Shaping a nanobody against a glycoside hydrolase domain

The target is a Bacteroidota protein containing a glycoside hydrolase family 97 C-terminal domain, and the sequence here may be just one domain of it. The binding site brings together a helix, several strands and nearby loops.

Target sequence: MDISKINPNNHSHVNSTLANQLALYVTMYSPLQMAADLPENYDRFPDAFQFIKDVAIDWERSIYVEAEPGQYITIARKAKESQDWYVGNVNGNDGRNSTLSLKFLDEGKSYLATVYMDGPDADYKLNPQSYKIVSGRVDSKTVLKLHSAVAGGYAISIKALNDVQQAKKVKKLKLK

Starting nanobody, numbered sequentially: EVQLVESGGGLVQAGGSLRLSCVASGINVRQHFLAWYRQPPGNERDWVATIYADILWYADSVKGRFTVSRDNAKNTLYLQMNSLEPEDTATYYCWDLFNQIWGQGTLVTVSS

This is the structural model for those sequences.
Amino acid sequence: MDISKINPNNHSHVNSTLANQLALYVTMYSPLQMAADLPENYDRFPDAFQFIKDVAIDWERSIYVEAEPGQYITIARKAKESQDWYVGNVNGNDGRNSTLSLKFLDEGKSYLATVYMDGPDADYKLNPQSYKIVSGRVDSKTVLKLHSAVAGGYAISIKALNDVQQAKKVKKLKLK
Amino acid sequence: EVQLVESGGGLVQAGGSLRLSCVASGINVRQHFLAWYRQPPGNERDWVATIYADILWYADSVKGRFTVSRDNAKNTLYLQMNSLEPEDTATYYCWDLFNQIWGQGTLVTVSS
């Protein structure tokens, strides 16, 4: 089952924002099914669905960055045989302003983070496909501040920058 | 289509026990963030317990008395409620964070 069918895909309403749905690729672990599927609506949101093409299917390490058992969860997962990390945040019935520390990253290394988050007017009923994508260089000292709508979230790909000269060309990620 | 169906509610005397079930379809309960909530008469829904992966969380008011578990083969979430008190009277719901979906609820009444 692809990600677009995990949320109710009847003809009435979606139950979450697009950023929340991207985060499910990190928070739900199912490598066999996810490796085989591309969403049928890929052409409509090629920039946002780039996350699905990037996300790993096997994990060597998972960290519960935050969990409020009745409200939200944020997980960081390290891809198997890789230096890359992925973060997923899924929120329930409350919108949130949250803080994400990247202290799980290896010290002394630089990464390219691409953050897929709710847009400022995201609303799972009225505007569920409002999203924002921001990229930049991060490291283990980086702290991100993120806004999520009701039934919203964020997804982050964090890819190692092993070429020192290429890392210098990537501007520092600015999320307040 | 994702559906959650609760059952096992009923009338029980204080100090008694009851086991609730939540049968899921359209998801794999092992992979989801699943919770029990309860709504006492005339009040808001209160969180009771959560299971995600192999981690269990409980509200302070039920810790030590309630146990959440799942049976992956039956795709079912359970709430074992022991040492029931009249304050446990509520409609109990299961909830899936990842699909943002609720079951219909099952009523538990605890009499003195």
């Amino acid at each position: 089952m692809d990600i677009s069918k995990i949320n109710p895909n009847n003809h009435s309403h979606v139950n979450s924002t697009l950023a929340n749905q991207l985060a499910l690729y990190v928070t739900m672990y199912s490598p066999l099914q996810m490796a085989a599927d591309l969403p049928e609506n890929y052409d409509r949101f090629p920039d946002a669905f780039q996350f699905i093409k990037d996300v790993a299917i096997d994990w060597e390490r998972s960290i519960y960055v935050e969990a409020e058992p009745g409200q939200y969860i944020t997980i960081a997962r390290k891809a198997k045989e890789s230096q890359d990390w992925y973060v997923g945040n899924v929120n329930g019935n409350d919108g949130r302003n949250s803080t994400l520390s990247l202290k799980f990253l290896d010290e002394g290394k630089s990464y390219l983070a691409t953050v897929y988050m709710d847009g400022p007017d995201a609303d799972y009923k009225l505007n569920p496909q409002s999203y924002k994508i921001v990229s930049g260089r991060v490291d283990s000292k980086t702290v991100l501040k993120l806004h999520s709508a009701v039934a919203g979230g964020y997804a982050i790909s964090i890819k190692a920058l092993n070429d020192v000269q290429q890392a210098k060309k990537v501007k520092k990620l600015k999320l307040k | 289509e994702v559906q959650l169906v609760e059952s096992g509610g009923g009338l029980v005397q204080a100090g008694g026990s009851l086991r609730l079930s939540c049968v899921a379809s359209g998801i794999n309960v092992r992979q989801h963030f699943l919770a029990w909530y309860r709504q006492p008469p005339g009040n808001e829904r209160d969180w009771v317990a959560t299971i995600y992966a192999d981690i269990l969380w409980y509200a302070d008011s039920v810790k030590g008395r309630f146990t959440v578990s799942r049976d992956n083969a039956k795709n079912t979430l359970y709430l074992q409620m022991n040492s029931l008190e009249p304050e446990d009277t509520a409609t109990y719901y299961c909830w899936d964070l990842f699909n943002q979906i609720w079951g219909q609820g099952t009523l538990v009444t605890v009499s003195s």

On the target, the helix supplies L24 and T27, the strands include Y64, I73 and V90, and the loops include N15, M28, P69 and G70. Each step makes one swap in the current lead, the best nanobody so far, and is judged against it. All structures and binding effects are computed predictions, with nothing measured.

Q: Briefly, what is predicted for F98I?

A: Much weaker binding. In the starting nanobody, F98 of CDR3 nestles among the target's L24, T27, M28 and V90, a mostly hydrophobic patch. With isoleucine there, no reliable bound arrangement emerges. A smaller, branched side chain probably cannot replace the broad face of the ring.

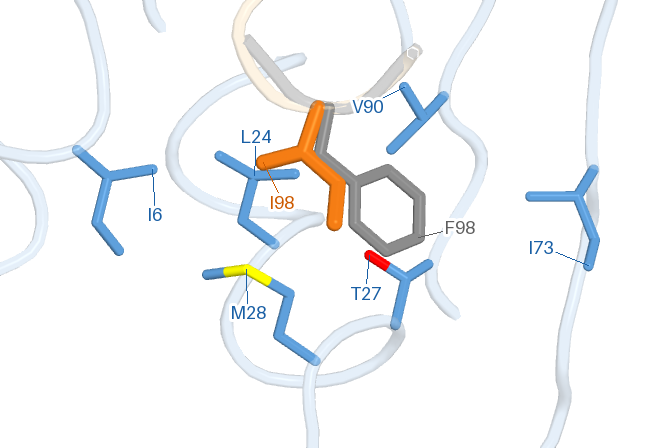
F98I laid onto the earlier pose near target L24, T27, M28 and V90, with the old side chain gray, the new one orange and target residues blue. In every panel, a dashed line is a polar contact in that particular model; the text counts only contacts that most of the models share.

Q: What's Y52I likely to do to binding?

A: Likely diminish it sharply. The nanobody's Y52, in CDR2, rests against target Y64, I73 and I75, and hydrogen bonds to R77 and the backbone of T27. The isoleucine variant cannot be placed on the target with confidence. Ring and hydroxyl disappear together, so this step cannot tell us which matters.

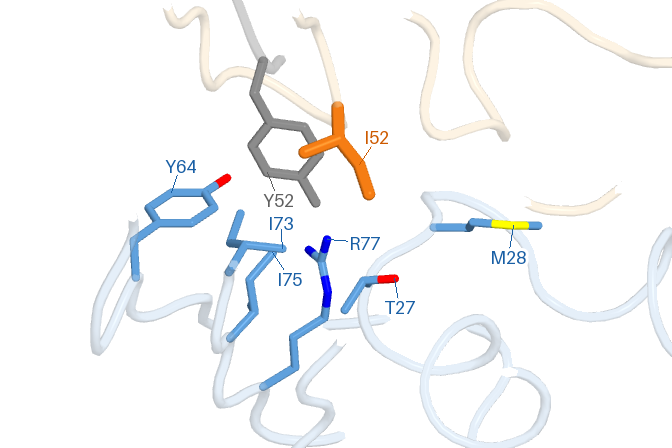
Y52I with target T27, Y64, I73, I75 and R77.

Q: What's the predicted binding verdict on N99A?

A: Favorable: stronger binding is expected. This CDR3 position hydrogen bonds to target N15 through its backbone, which alanine does equally well. Next door, the nanobody's L97 picks up target Q71 and its F98 picks up I73. Trimming an unused polar side chain may let the loop settle closer. The N99A variant becomes the current lead.

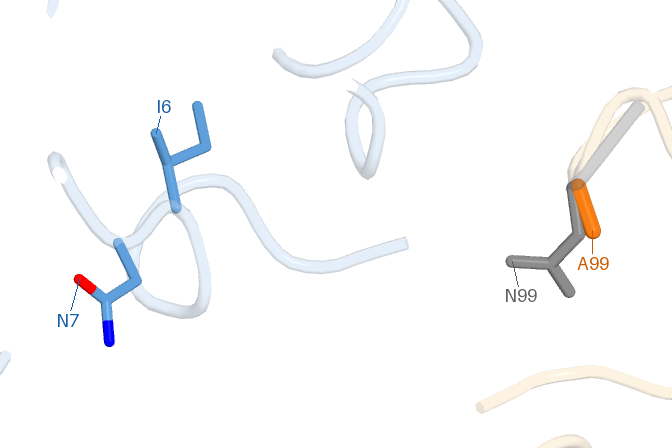
N99A with target I6 and N7.

Q: Briefly, what does I55L do to modelled binding?

A: No real effect. Isoleucine and leucine at this CDR2 position both lean on target Y64. Elsewhere, the nanobody's Q31 gains a contact with target S30 while its W95 loses one with G70. The two side chains are alike in size and greasiness and seem interchangeable here, so the lead keeps I55.

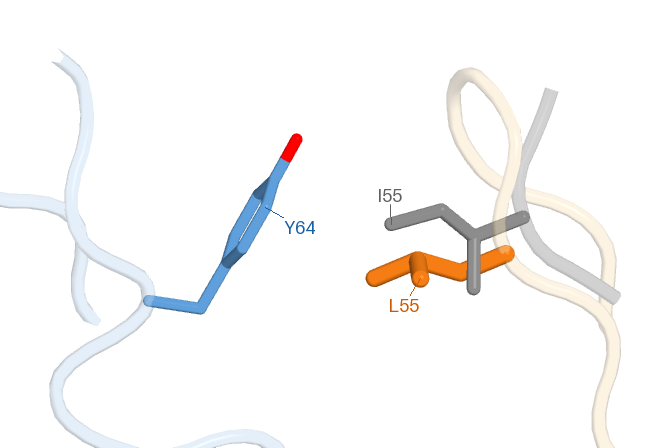
I55L beside target Y64.

Q: What's T50W likely to do to binding?

A: Likely weaken it. The nanobody's T50, in CDR2, touches target P69, and tryptophan extends that contact to G70. However, the nanobody's F33 loses P69 and its L97 loses Q71. The big ring seems to gain its foothold by crowding other residues off this stretch of the target.

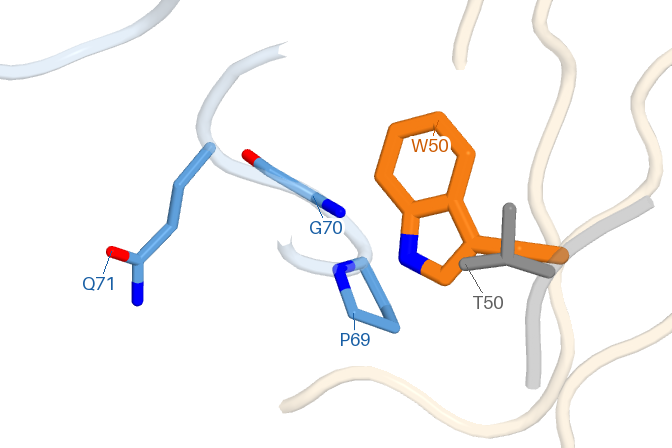
T50W with target P69, G70 and Q71.

Q: What's the computed verdict on Q100E?

A: Strongly unfavorable: far weaker predicted binding. The nanobody's Q100, in CDR3, lies against target N15 and A151 and hydrogen bonds to the backbone of N91. Glutamate leaves no trustworthy model of the complex. It has nearly the same shape, but carries a negative charge and cannot donate a hydrogen bond, and either difference could be responsible.

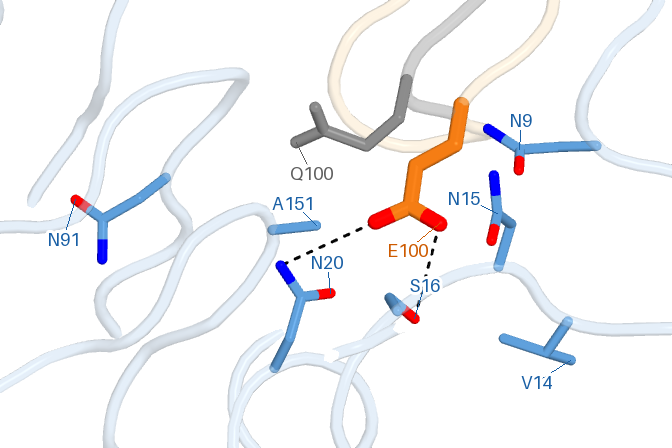
Q100E with target N15, S16, N20, N91 and A151.

Q: Briefly, how is W95G expected to affect binding?

A: It should impair it. In the current lead, W95 of CDR3 covers target G70 and hydrogen bonds to its backbone. Glycine makes no lasting contact, and the nanobody shifts. Its Y37 loses a hydrogen bond to target G70, its F33 leaves P69 and its Y52 leaves I73. New contacts with target S30, I75 and G92 apparently fail to compensate, suggesting that tryptophan helps hold the binder in position.

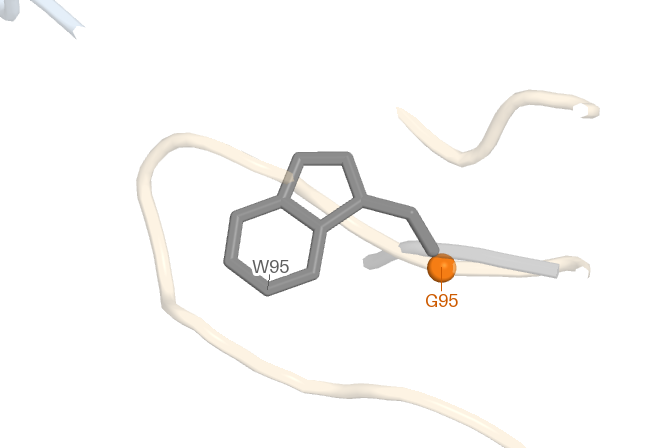
W95G, with the old binder laid onto the new pose and no target residue close enough to draw.

Q: What's Y52F likely to do to binding?

A: Likely very little. Without the hydroxyl, the nanobody gives up its hydrogen bonds to target T27 and R77, but the ring stays against Y64, I73 and I75 and also meets Y29. Together with Y52I, this suggests that the ring does most of the work. The lead retains tyrosine.

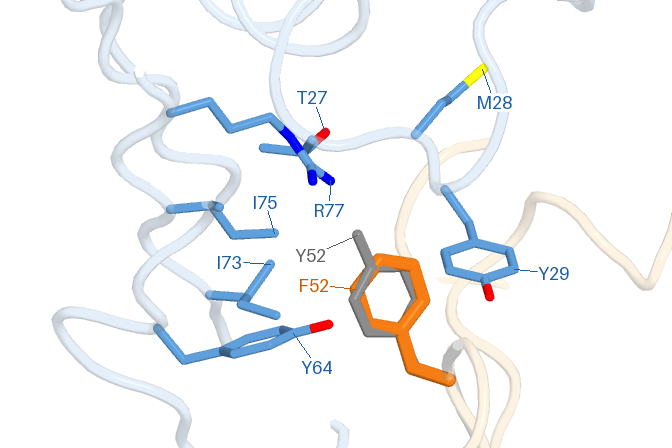
Y52F with target T27, Y29, Y64, I73, I75 and R77.

Q: What's the predicted binding verdict on Q31M?

A: Indifferent: no real change is expected. In the current lead, Q31 of CDR1 hydrogen bonds to target Q33 and to the backbones of Y29 and S30. Methionine simply rests against Y29. Those polar contacts may be worth little, as is common where water competes for them, or the new hydrophobic contact may offset their loss. Q31 stays.

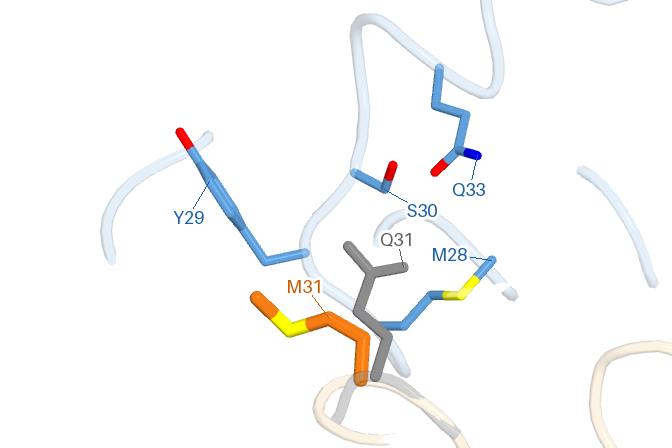
Q31M with target M28, Y29, S30 and Q33.

Q: Briefly, what is the forecast for L97F?

A: Binding is predicted to suffer badly. The nanobody's L97, in CDR3, fits against target Q71, Y72 and V90. Phenylalanine keeps these and adds G70, N91 and G92. Meanwhile, the nanobody's Y37 loses its hydrogen bond to target G70, its W95 no longer lies snugly on G70, and its Q100 parts from A151. The ring probably acts as a wedge, touching more of the target while displacing its neighbors.

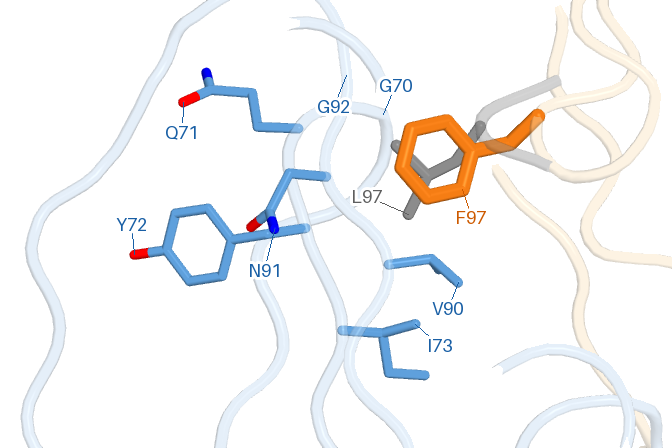
L97F with target G70, Q71, Y72, V90, N91 and G92.

Q: What's F98L likely to do to binding?

A: Likely reduce it greatly. The current lead's F98 is surrounded by target L24, T27, M28, I73 and V90. With leucine, as with isoleucine, the prediction finds no convincing way to dock. Moving the branch point does not help, so hydrophobicity alone seems insufficient without the ring's size and flat shape.

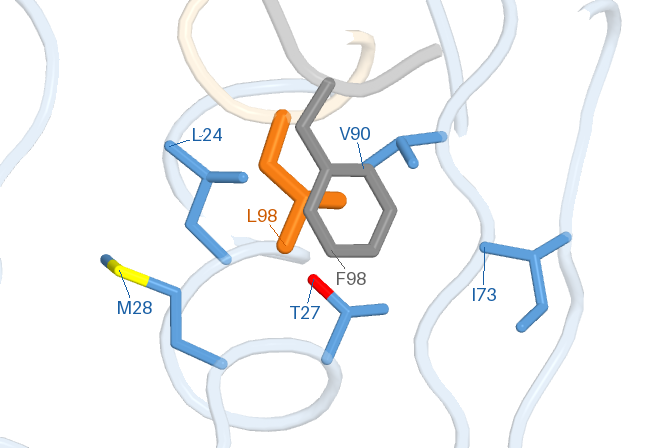
F98L with target L24, T27, M28, I73 and V90.

Q: What's the modelled verdict on F33I?

A: Unfavorable: weaker predicted binding. The nanobody's F33, in CDR1, spans target P69, G70 and I73, whereas isoleucine reaches only I73. The nanobody's F98 also loses touch with I73. Aromatic rings sit well against proline, and this one may also support the neighboring hydrophobic contacts.

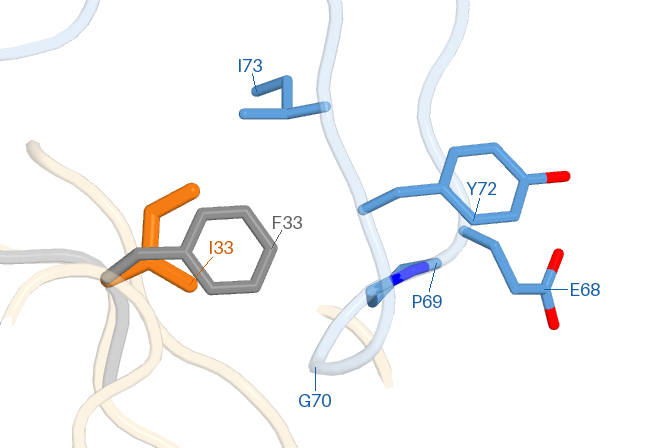
F33I with target P69, G70 and I73.

Q: Briefly, what is predicted for I55T?

A: Much stronger binding. Like isoleucine, threonine at this CDR2 position touches target Y64, but its hydroxyl also hydrogen bonds to that tyrosine. The nanobody's W57 now reaches Y64 too, although its L97 lets go of target Q71. Since leucine made no real difference, the gain plausibly comes from a smaller side chain with a well-placed polar group. I55T joins N99A in the current lead.

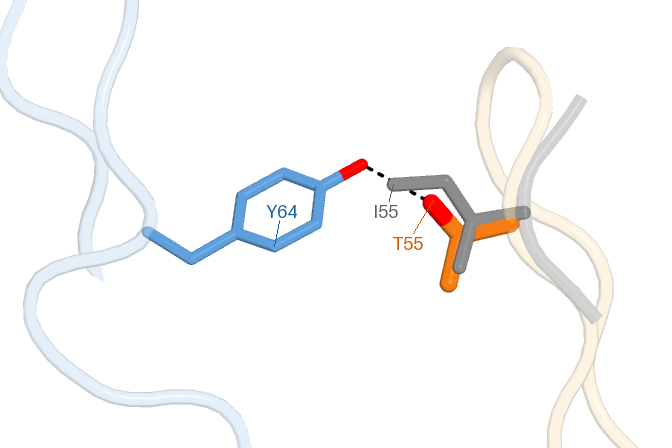
I55T beside target Y64.

Q: What's F98Y likely to do to binding?

A: Likely weaken it severely. Tyrosine keeps the nanobody's contacts with target L24, T27, M28 and V90 and adds hydrogen bonds to T27, including its backbone, but loses I73. The contacts alone hardly explain so large a drop. Perhaps the hydroxyl is costly to bury or nudges the ring out of place. With the isoleucine and leucine results, this points to a pocket closely matched to phenylalanine.

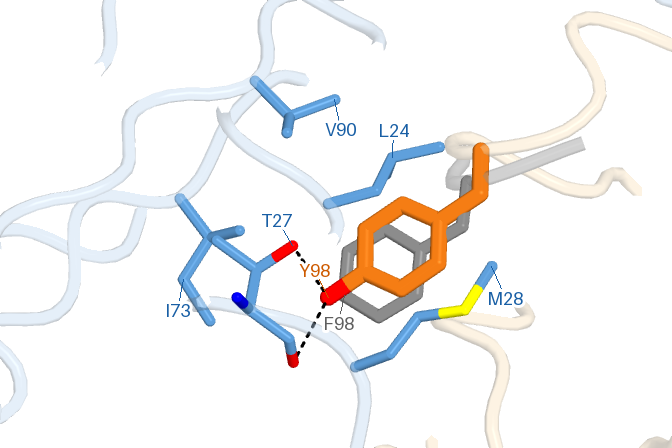
F98Y with target L24, T27, M28, I73 and V90.

Q: What's the predicted binding verdict on Y52W?

A: Very unfavorable: binding is expected to be far weaker. Tryptophan still meets target Y64, I73 and I75 and also presses on T27 and M28, but trades the hydrogen bonds to T27 and R77 for one to Y64. The nanobody's T55 loses Y64 entirely, and its T50 loses a hydrogen bond to the backbone of target P69. Because Y52F tolerates losing the hydroxyl, the likelier problem is bulk that disturbs the rest of CDR2.

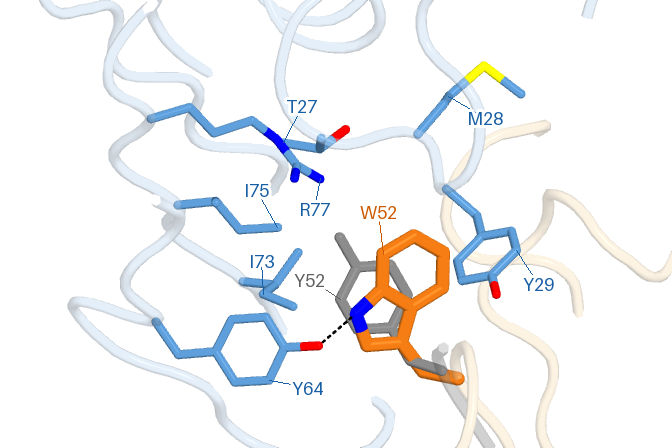
Y52W with target T27, M28, Y64, I73, I75 and R77.

The best design overall is N99A+I55T, with a confidently modelled interface and much stronger predicted binding than the starting nanobody.

Final sequence: EVQLVESGGGLVQAGGSLRLSCVASGINVRQHFLAWYRQPPGNERDWVATIYADTLWYADSVKGRFTVSRDNAKNTLYLQMNSLEPEDTATYYCWDLFAQIWGQGTLVTVSS

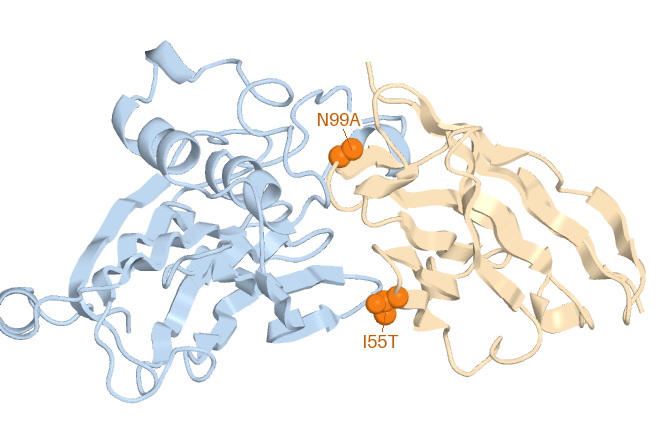
The final complex, with the target pale blue, the nanobody pale orange and the side chains changed by N99A+I55T as orange spheres.

So what does this target want? The predictions favor aromatic rings of the proper size on its hydrophobic surface. That means phenylalanine at nanobody position 98, among target L24, T27, M28, I73 and V90, and tyrosine or phenylalanine at 52, against target Y64, I73 and I75. The nanobody's F33 and W95 are worth keeping over target P69 and G70. Framework Y37 and W47 also contact that loop, though neither is swapped here.

Around those rings, the predictions favor modest side chains: threonine at nanobody position 55 to hydrogen bond with target Y64, threonine at 50, leucine at 97, alanine at 99 where the backbone makes the contact, and neutral glutamine at 100. Position 31 accepts glutamine or methionine. They argue against replacing the key rings with smaller nonaromatic residues, adding a hydroxyl at 98, placing a negative charge at 100, or enlarging 50, 52 or 97, where extra contacts come at the neighbors' expense.